The target is a four helix bundle protein from a Lentimicrobiaceae bacterium.

Target sequence: MRNYRSYDFWKDSLILAKTIYQLTDSFPKYDAIINQMQRAAISIPSNIAEGSSRSSLNDFARYLEISIGSLYELETQIELSYMLKYINKTEYNDLIVNIQSIEKRLHSFIKKIRSIN

Starting nanobody, numbered sequentially along the chain: QVQLQESGGGLVQAGGSLRLSCAASGYTFSSYSEGWYRQAPGKEREFVAAISTSGSTEYADSVKGRFTISRDNAKNTVYLQMNSLKPEDTAVYYCAAFLVRPEWVDYWGQGTQVTVSS

Predicted starting complex, target first:
Amino acid sequence: MRNYRSYDFWKDSLILAKTIYQLTDSFPKYDAIINQMQRAAISIPSNIAEGSSRSSLNDFARYLEISIGSLYELETQIELSYMLKYINKTEYNDLIVNIQSIEKRLHSFIKKIRSIN
Amino acid sequence: QVQLQESGGGLVQAGGSLRLSCAASGYTFSSYSEGWYRQAPGKEREFVAAISTSGSTEYADSVKGRFTISRDNAKNTVYLQMNSLKPEDTAVYYCAAFLVRPEWVDYWGQGTQVTVSS
């Protein structure tokens, strides 16, 4: 069994999800984007953890790909949040750097997993 | 395991200088903003300085022009250069990491004592 708690991308994605909850608390109330961003954000570390329980490496990689999809969804929502002026330029830049760092590390890790087969 | 380890604290005369360092491990240093905070006895912890992933800096009004924050992503280290120190700067100084706002600290260091004598 895998120790998903030791993966830096799991730790970072959990902090990212916490940050999204804190950030969206300041958004206009009842805006639909709040719930969608929170769902996308929590899905990232959740699928890393669930995939780590799978016996097959292909299943593990499949769950990690779901996490990448949620990262792309969240990245799009961060872009929209900036366009709507819900977040400022500094917040936008910091979030994008963090999201893209996690994307790169997940892509690299999936490539490594699939090369073992 | 995340670790933020401060060093460089100590006793210094008023008007003197110190340089604090904070070595980070266990998280992706280049993806986080880094900051320094301080807490004097009987007071609340307060923001001192922050540096973003892009190198943009922010300072508390009480330290502007005297303190300089910098970071070295290759060494996973953040620095605080403290010049023209005053007795009022006496505190435990904490290194910290946060994603977007310095009020939302995600990781704390253990702290290093800085004492400025008159």

All structures and effects described here are predictions from a structural model, and none has been verified by measurement.

## Design 1: R101E

R101E made the binder far less likely to bind in the prediction. In the starting design, Arg101 in CDR3 formed a salt bridge with the target's Glu91. With glutamate there, the model could not place the binder reliably. Reversing the charge probably turned an attraction into a repulsion, so the starting design remained the parent.

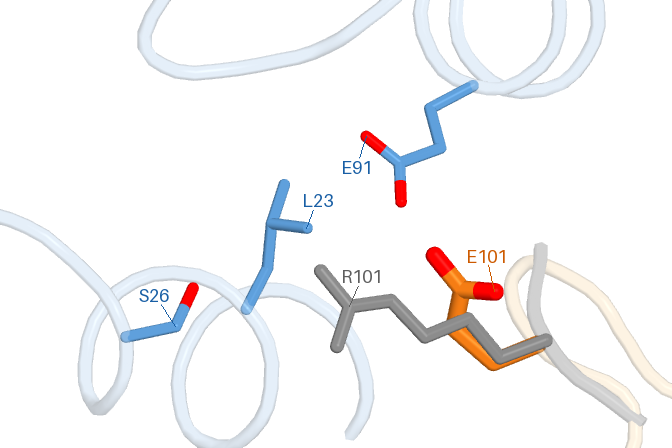
R101E overlaid on the parent's pose near target Leu23, Ser26 and Glu91, with the old side chain gray, the new one orange and target residues blue. Dashes in these pictures mark polar contacts in a single prediction; only those that persist from model to model count as bonds in the text.

## Design 2: L99F

After L99F, the expected affinity for the target decreased. Leu99 in CDR3 lay against the target's Ile15, Leu16, Thr19 and Asn98. Phenylalanine kept all of these and also reached target Asp12, but Thr53 in the binder's CDR2 lost its contact with target Val97. The larger ring may have nudged the binder out of its fit, at a cost that the extra contact did not repay. The parent was kept.

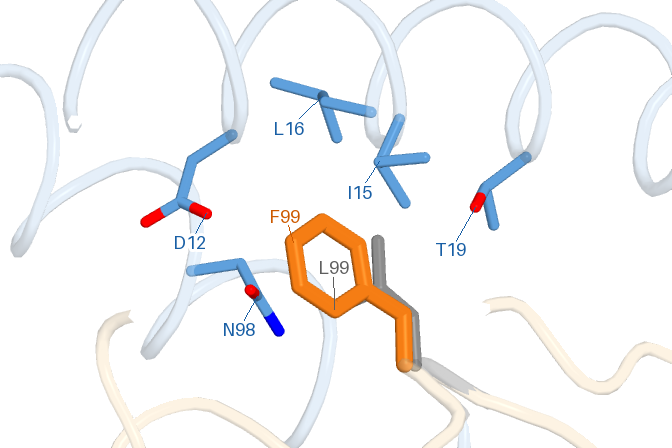
L99F with target Asp12, Ile15, Leu16, Thr19 and Asn98.

## Design 3: S30A/R101L/D106I

With S30A/R101L/D106I, predicted affinity fell steeply. Ser30 in CDR1 had only grazed target Val97, whereas Arg101 and Asp106 in CDR3 had formed salt bridges with target Glu91 and Lys18. Asp106 had also rested against target Ile15. The variant had no dependable binding pose and was dropped. Replacing both charged residues with hydrocarbon side chains was a plausible cause, although this design could not separate the three mutations.

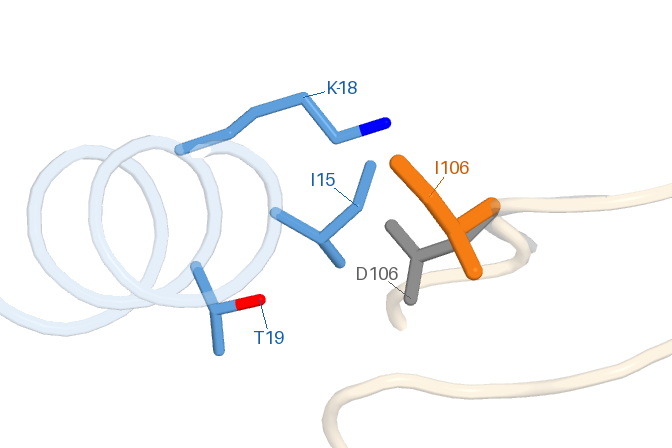
D106I overlaid on the parent's pose near target Ile15, Lys18 and Thr19.

## Design 4: T28S/L99M/Y107K

Carrying T28S/L99M/Y107K, the binder was predicted to bind about as before. Thr28 in CDR1 had hydrogen bonded to target Asp12 and Arg105 and leaned on the latter, while serine bonded to target Ser101 instead. Met99 kept the same partners as leucine, as might be expected of a flexible, nonpolar side chain of similar size.

In CDR3, Lys107 only brushed target Ile15, which tyrosine had contacted properly, and the binder's Tyr32 gained packing against target Asp12. These changes were either individually small or offset one another, and the parent stayed.

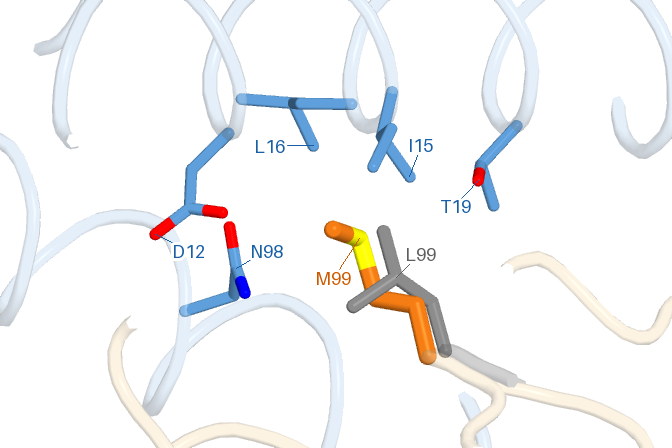
L99M with target Asp12, Ile15, Leu16, Thr19 and Asn98.

## Design 5: D106G

After D106G, the expected affinity stayed roughly level. Glycine gave up the salt bridge to target Lys18 and kept only a marginal contact with target Ile15. Elsewhere, the backbone of the binder's Gly26 gained a hydrogen bond to target Lys11, and its Tyr32 settled against target Asp12. Either these contacts compensated or the salt bridge had been worth little, as is common for ion pairs exposed to water. The parent was unchanged.

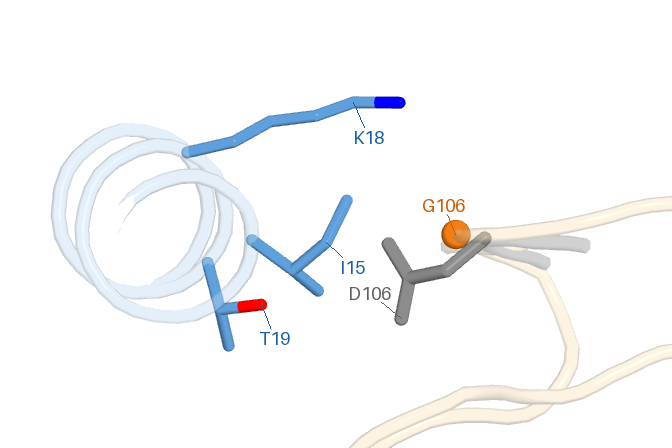
D106G with target Ile15, Lys18 and Thr19.

## Design 6: L99T

With L99T, modelled affinity dropped sharply. Threonine made a hydrogen bond to target Thr19 but lost leucine's packing across target Ile15, Leu16, Thr19 and Asn98. A short, polar side chain probably left this largely nonpolar patch poorly covered, and the hydrogen bond was no substitute. The mutation was not kept.

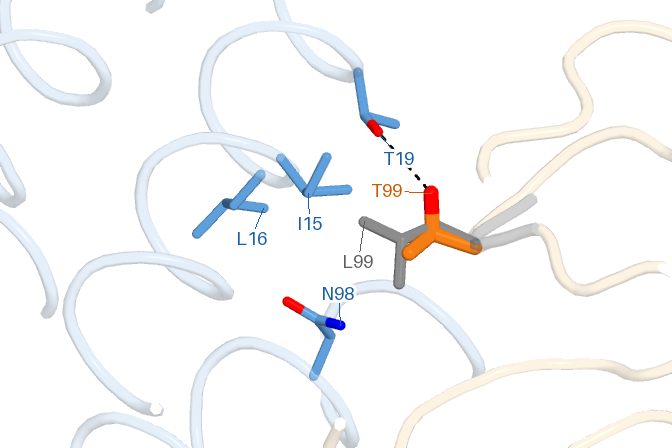
L99T with target Ile15, Leu16, Thr19 and Asn98.

## Design 7: G26L/L99R/R101K

The binder carrying G26L/L99R/R101K was predicted to bind far less readily. The model found no convincing pose, and the parent stayed. Gly26 in CDR1 had been only faintly in touch with target Lys11. Arginine at binder position 99 brought a charge to the patch around target Ile15 and Leu16, while lysine at 101 kept the charge suited to target Glu91 but had less reach than arginine. Any of the mutations could have contributed, so this was no clean test of lysine.

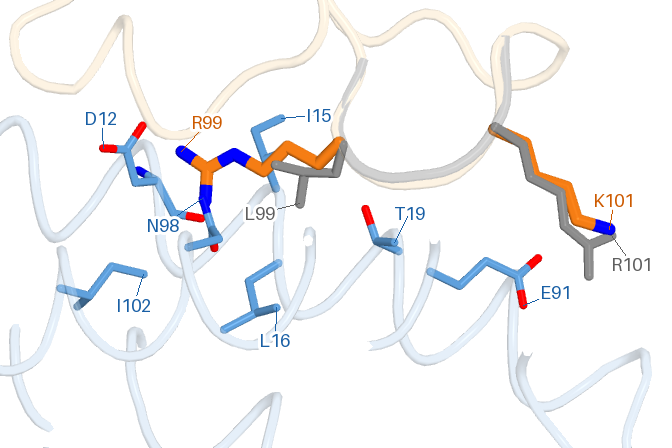
L99R and R101K overlaid on the parent's pose near target Asp12, Ile15, Leu16, Thr19, Glu91, Asn98 and Ile102.

## Design 8: R101H

After R101H, the expected affinity decreased greatly. Histidine is shorter than arginine and mostly uncharged at neutral pH, making it a poor replacement in the salt bridge with target Glu91. No reliable complex emerged, and the parent was retained. Unlike glutamate, histidine added no negative charge, which suggested that losing the arginine was damaging in itself.

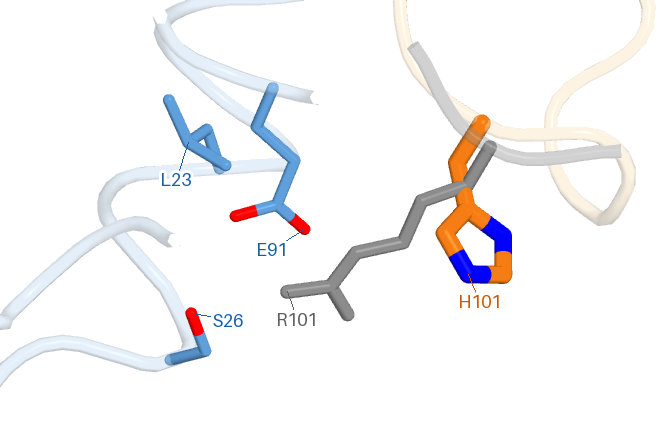
R101H overlaid on the parent's pose near target Leu23, Ser26 and Glu91.

## Design 9: T28V/Y32W/D106E

With T28V/Y32W/D106E, predicted affinity rose, and this design became the parent. In CDR1, Val28 gave up threonine's hydrogen bonds and only skimmed target Asp12, Ser101 and Arg105. Trp32 stayed against target Ile15 but lacked tyrosine's hydrogen bond to Asp12. In CDR3, Glu106 preserved both the Ile15 contact and the salt bridge to target Lys18.

Elsewhere in the binder, the side chain of Ser33 and the backbone of Thr53 gained hydrogen bonds to target Asp94, while Tyr107 came away from Ile15. The binder may have seated itself better against Asp94, but no single mutation could be credited. The original hydrogen bonds to Asp12 and Arg105 appeared dispensable in this combination.

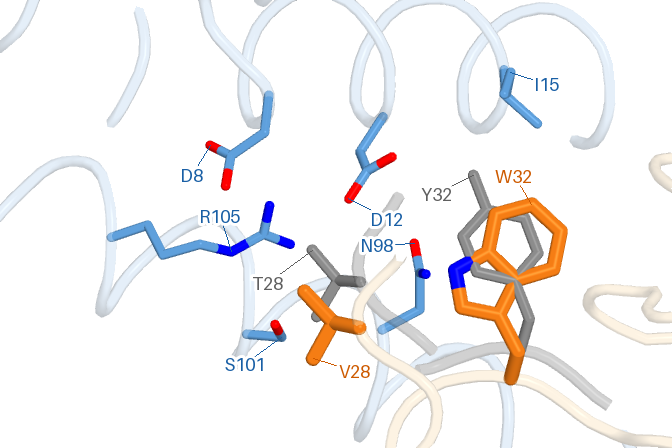
T28V and Y32W with target Asp8, Asp12, Ile15, Asn98, Ser101 and Arg105.

## Design 10: S30T/S31I/E106N

Given S30T/S31I/E106N, the binder was predicted to bind much less readily. In CDR1, Thr30 lost serine's faint contact with target Val97, while Ile31 extended serine's contact with Val97 to target Asn98 and Ser101. Asn106 lost the salt bridge and was left at the margins of target Ile15 and Lys18. The binder's Tyr107 returned to Ile15, but its Thr53 left Val97.

Since glycine had been tolerated at 106 in the earlier parent, the missing salt bridge was not a sure explanation. Crowding by Ile31 was another possibility. None of these mutations was carried forward.

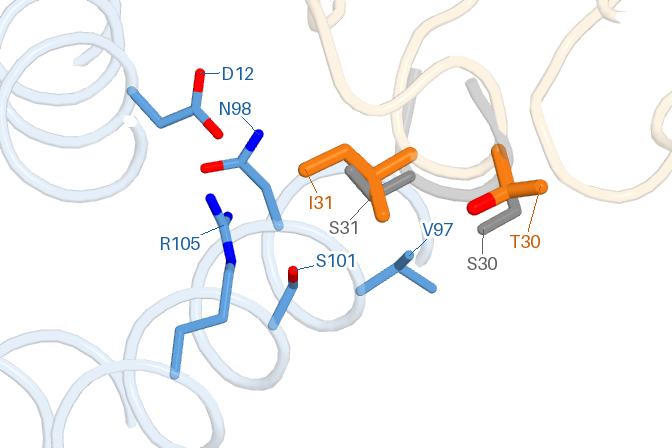
S31I and S30T with target Asp12, Val97, Asn98, Ser101 and Arg105.

## Design 11: T53N/S56L/L99A

After T53N/S56L/L99A, the expected affinity was far lower. Thr53 had held target Asp94 through backbone and side-chain hydrogen bonds while touching Val97, and Leu99 had covered target Ile15, Thr19 and Asn98. Ser56 in CDR2 had no consistent partner. The variant could not be positioned with confidence and was set aside. Shrinking Leu99 to alanine was a likely contributor, given the L99T result, but the CDR2 mutations may also have mattered.

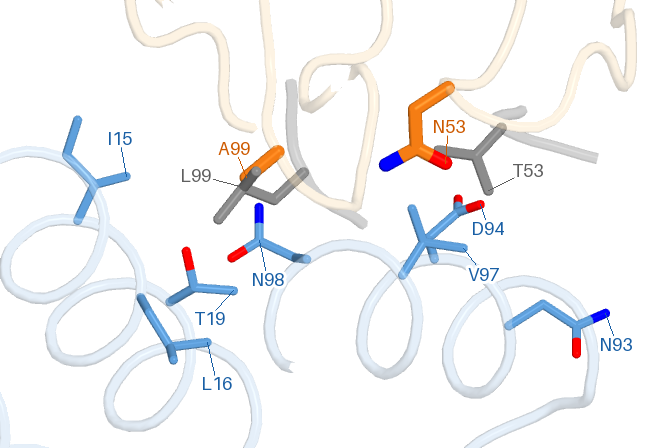
T53N and L99A with target Ile15, Leu16, Thr19, Asn93, Asp94, Val97 and Asn98.

## Design 12: R101F

With R101F, computed affinity fell a long way. Phenylalanine supplied bulk but had neither a charge nor a hydrogen bond donor to offer target Glu91, and the model settled on no trustworthy pose. Size alone apparently could not replace arginine's pairing with that acid. The parent stayed.

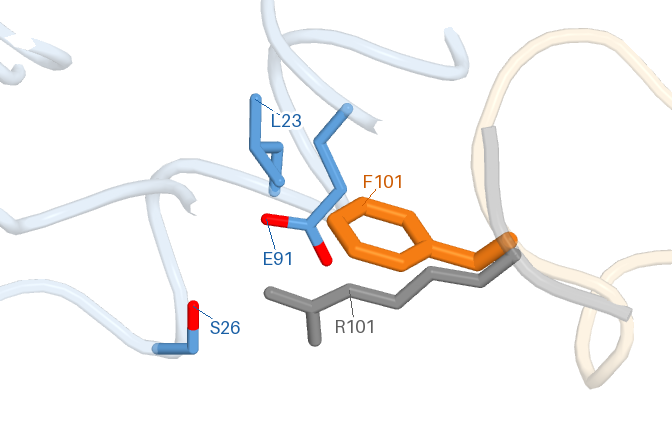
R101F overlaid on the parent's pose near target Leu23, Ser26 and Glu91.

## Design 13: S33D

S33D left the binder far less able to bind in the prediction. Ser33 in CDR1 had hydrogen bonded to target Asp94. Aspartate would have put a second negative charge beside that residue, and the resulting repulsion probably explained why no credible complex was found. The mutation was discarded.

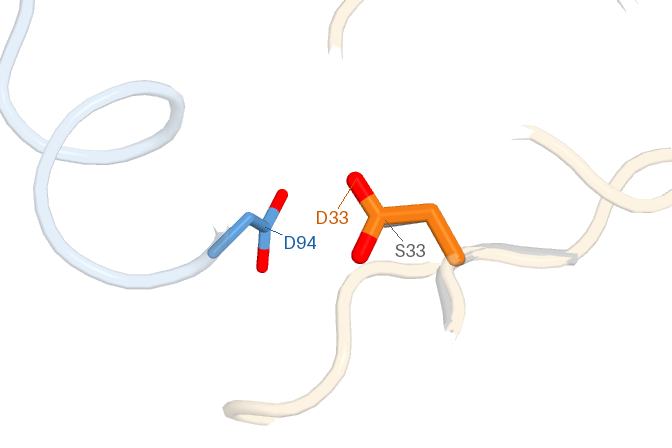
S33D overlaid on the parent's pose near target Asp94.

## Design 14: T53Y

After T53Y, the expected affinity decreased substantially. Tyrosine hydrogen bonded to the backbone of target Asn93 and lay across Asn93, Asp94 and Val97, but both of Thr53's hydrogen bonds to Asp94 disappeared. The binder's Ser33 also lost its bond to Asp94, and its Leu99 lost contact with target Thr19.

New contacts from the binder's Val100 to target Glu91 and from Tyr107 to target Ile15 did not make up the difference. The ring was probably too large for the close approach that threonine allowed, and the parent was kept.

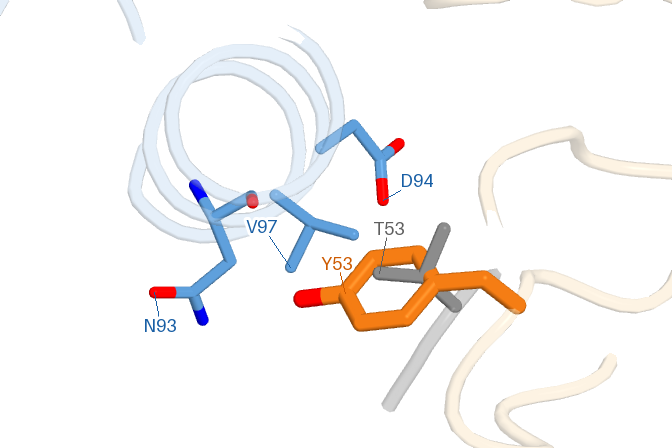
T53Y with target Asn93, Asp94 and Val97.

## Design 15: V28F/T53S/R101P

With V28F/T53S/R101P, predicted affinity fell heavily. The binding pose was uncertain, and the parent stayed. Val28 had only lightly touched the target. Serine at binder position 53 kept a hydroxyl that might bond to target Asp94, but lacked threonine's methyl group. Proline at 101 removed the partner for target Glu91 and would have constrained the CDR3 backbone. Earlier results made R101P the main suspect, leaving the effects of the other two unknown.

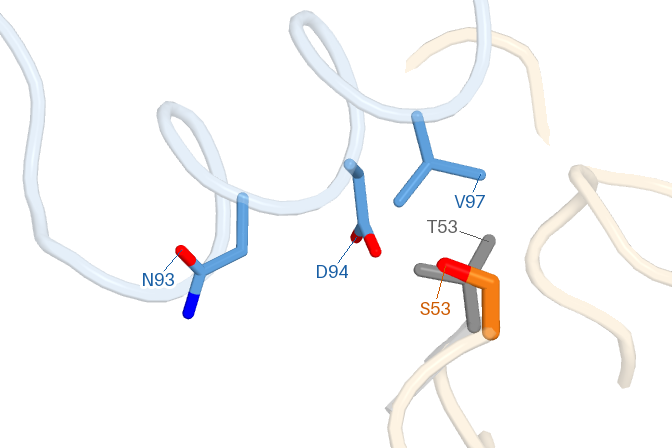
T53S overlaid on the parent's pose near target Asn93, Asp94 and Val97.

## Design 16: S33P

Carrying S33P, the binder was predicted to bind more readily, and it became the parent. Proline traded serine's hydrogen bond to target Asp94 for a packing contact with the same residue. In CDR3, Leu99 shifted from target Ile15 to Leu16, and Val100 gained contact with target Glu91. A compact, uncharged ring may have fitted well here, or it may have stiffened the end of CDR1 in a useful shape. The contacts alone did not settle which.

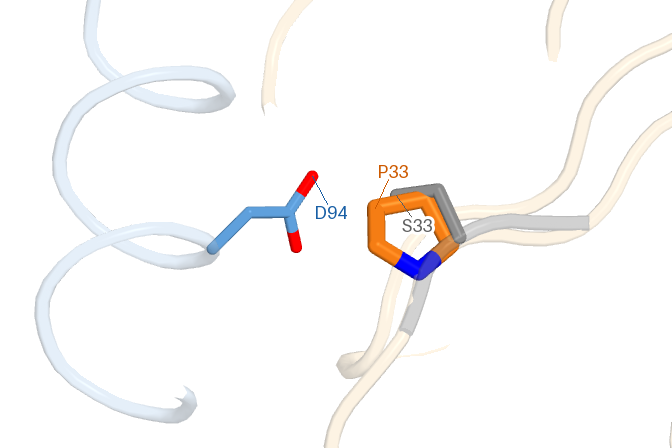
S33P with target Asp94.

## Design 17: L99E

After L99E, the expected affinity decreased sharply. Leu99 had been nestled against target Leu16, Thr19 and Asn98, and with glutamate the model lost any dependable pose. Burying a carboxylate there would probably have cost it its surrounding water without supplying a positive partner. The parent was retained.

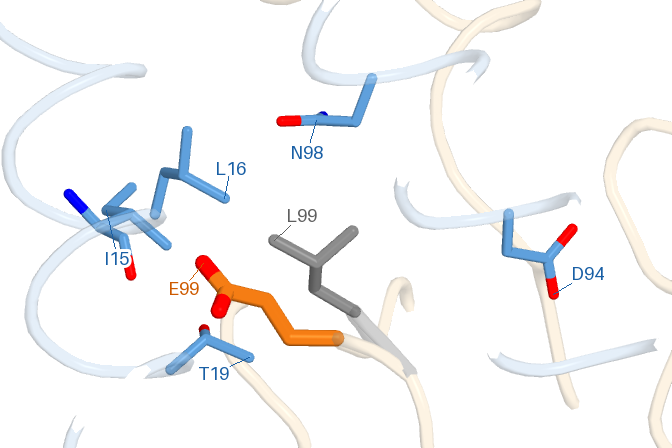
L99E overlaid on the parent's pose near target Ile15, Leu16, Thr19, Asp94 and Asn98.

## Design 18: P33Y

With P33Y, modelled affinity was much lower. Pro33 had sat directly against target Asp94, and the tyrosine variant gave no reliable complex. Considering that serine and proline had both been accommodated, the aromatic ring was probably too bulky for this spot. The mutation was not kept.

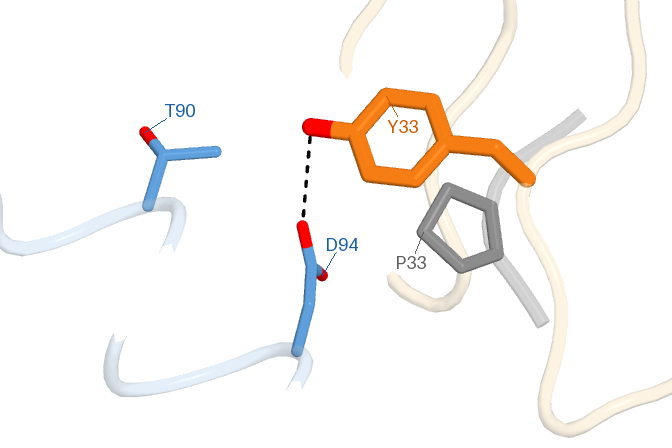
P33Y overlaid on the parent's pose near target Thr90 and Asp94.

## The final design

Design 16 was the best overall, carrying T28V/Y32W/S33P/D106E relative to the start. It was predicted to bind far better than the starting nanobody, with a confidently modelled interface.

Final sequence: QVQLQESGGGLVQAGGSLRLSCAASGYVFSSWPEGWYRQAPGKEREFVAAISTSGSTEYADSVKGRFTISRDNAKNTVYLQMNSLKPEDTAVYYCAAFLVRPEWVEYWGQGTQVTVSS

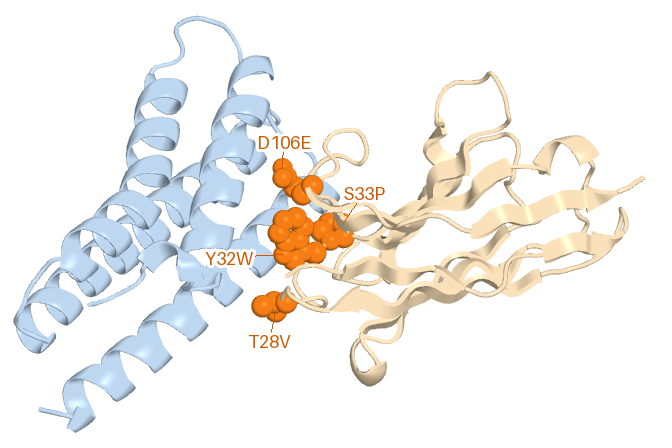
The whole final complex, with the target pale blue, the binder pale orange and side chains that differ from the start as orange spheres.

## What the predictions favored

Against this helical surface, the predictions favored keeping two CDR3 residues in particular. Arg101 paired with target Glu91, and every design that replaced it fared far worse. Position 99 called for a medium-sized nonpolar side chain against target Leu16, Thr19 and Asn98. Leucine suited it and methionine was tolerated in a combination, whereas phenylalanine was worse and threonine and glutamate were far worse.

Around target Asp94, the model preferred small, uncharged binder residues. Proline did best among those tried at 33, and Thr53 supplied hydrogen bonds while touching target Val97.

Nonpolar contacts completed the final interface, with the binder's Trp32 against target Ile15, Val28 against Arg105, Val100 against Thr19, Glu91 and Leu95, and Trp104 against Thr19, Gln22 and Leu23. Val100 and Trp104 were never mutated, and Val28 and Trp32 arrived together, so their individual worth remained untested. The binder's Glu106 paired with target Lys18, although a salt bridge there had been dispensable in the starting design.

The changes to avoid, according to the predictions, were removing Arg101, placing a short polar or charged side chain at 99, and crowding target Asp94 with an acid at 33 or an aromatic ring at 33 or 53.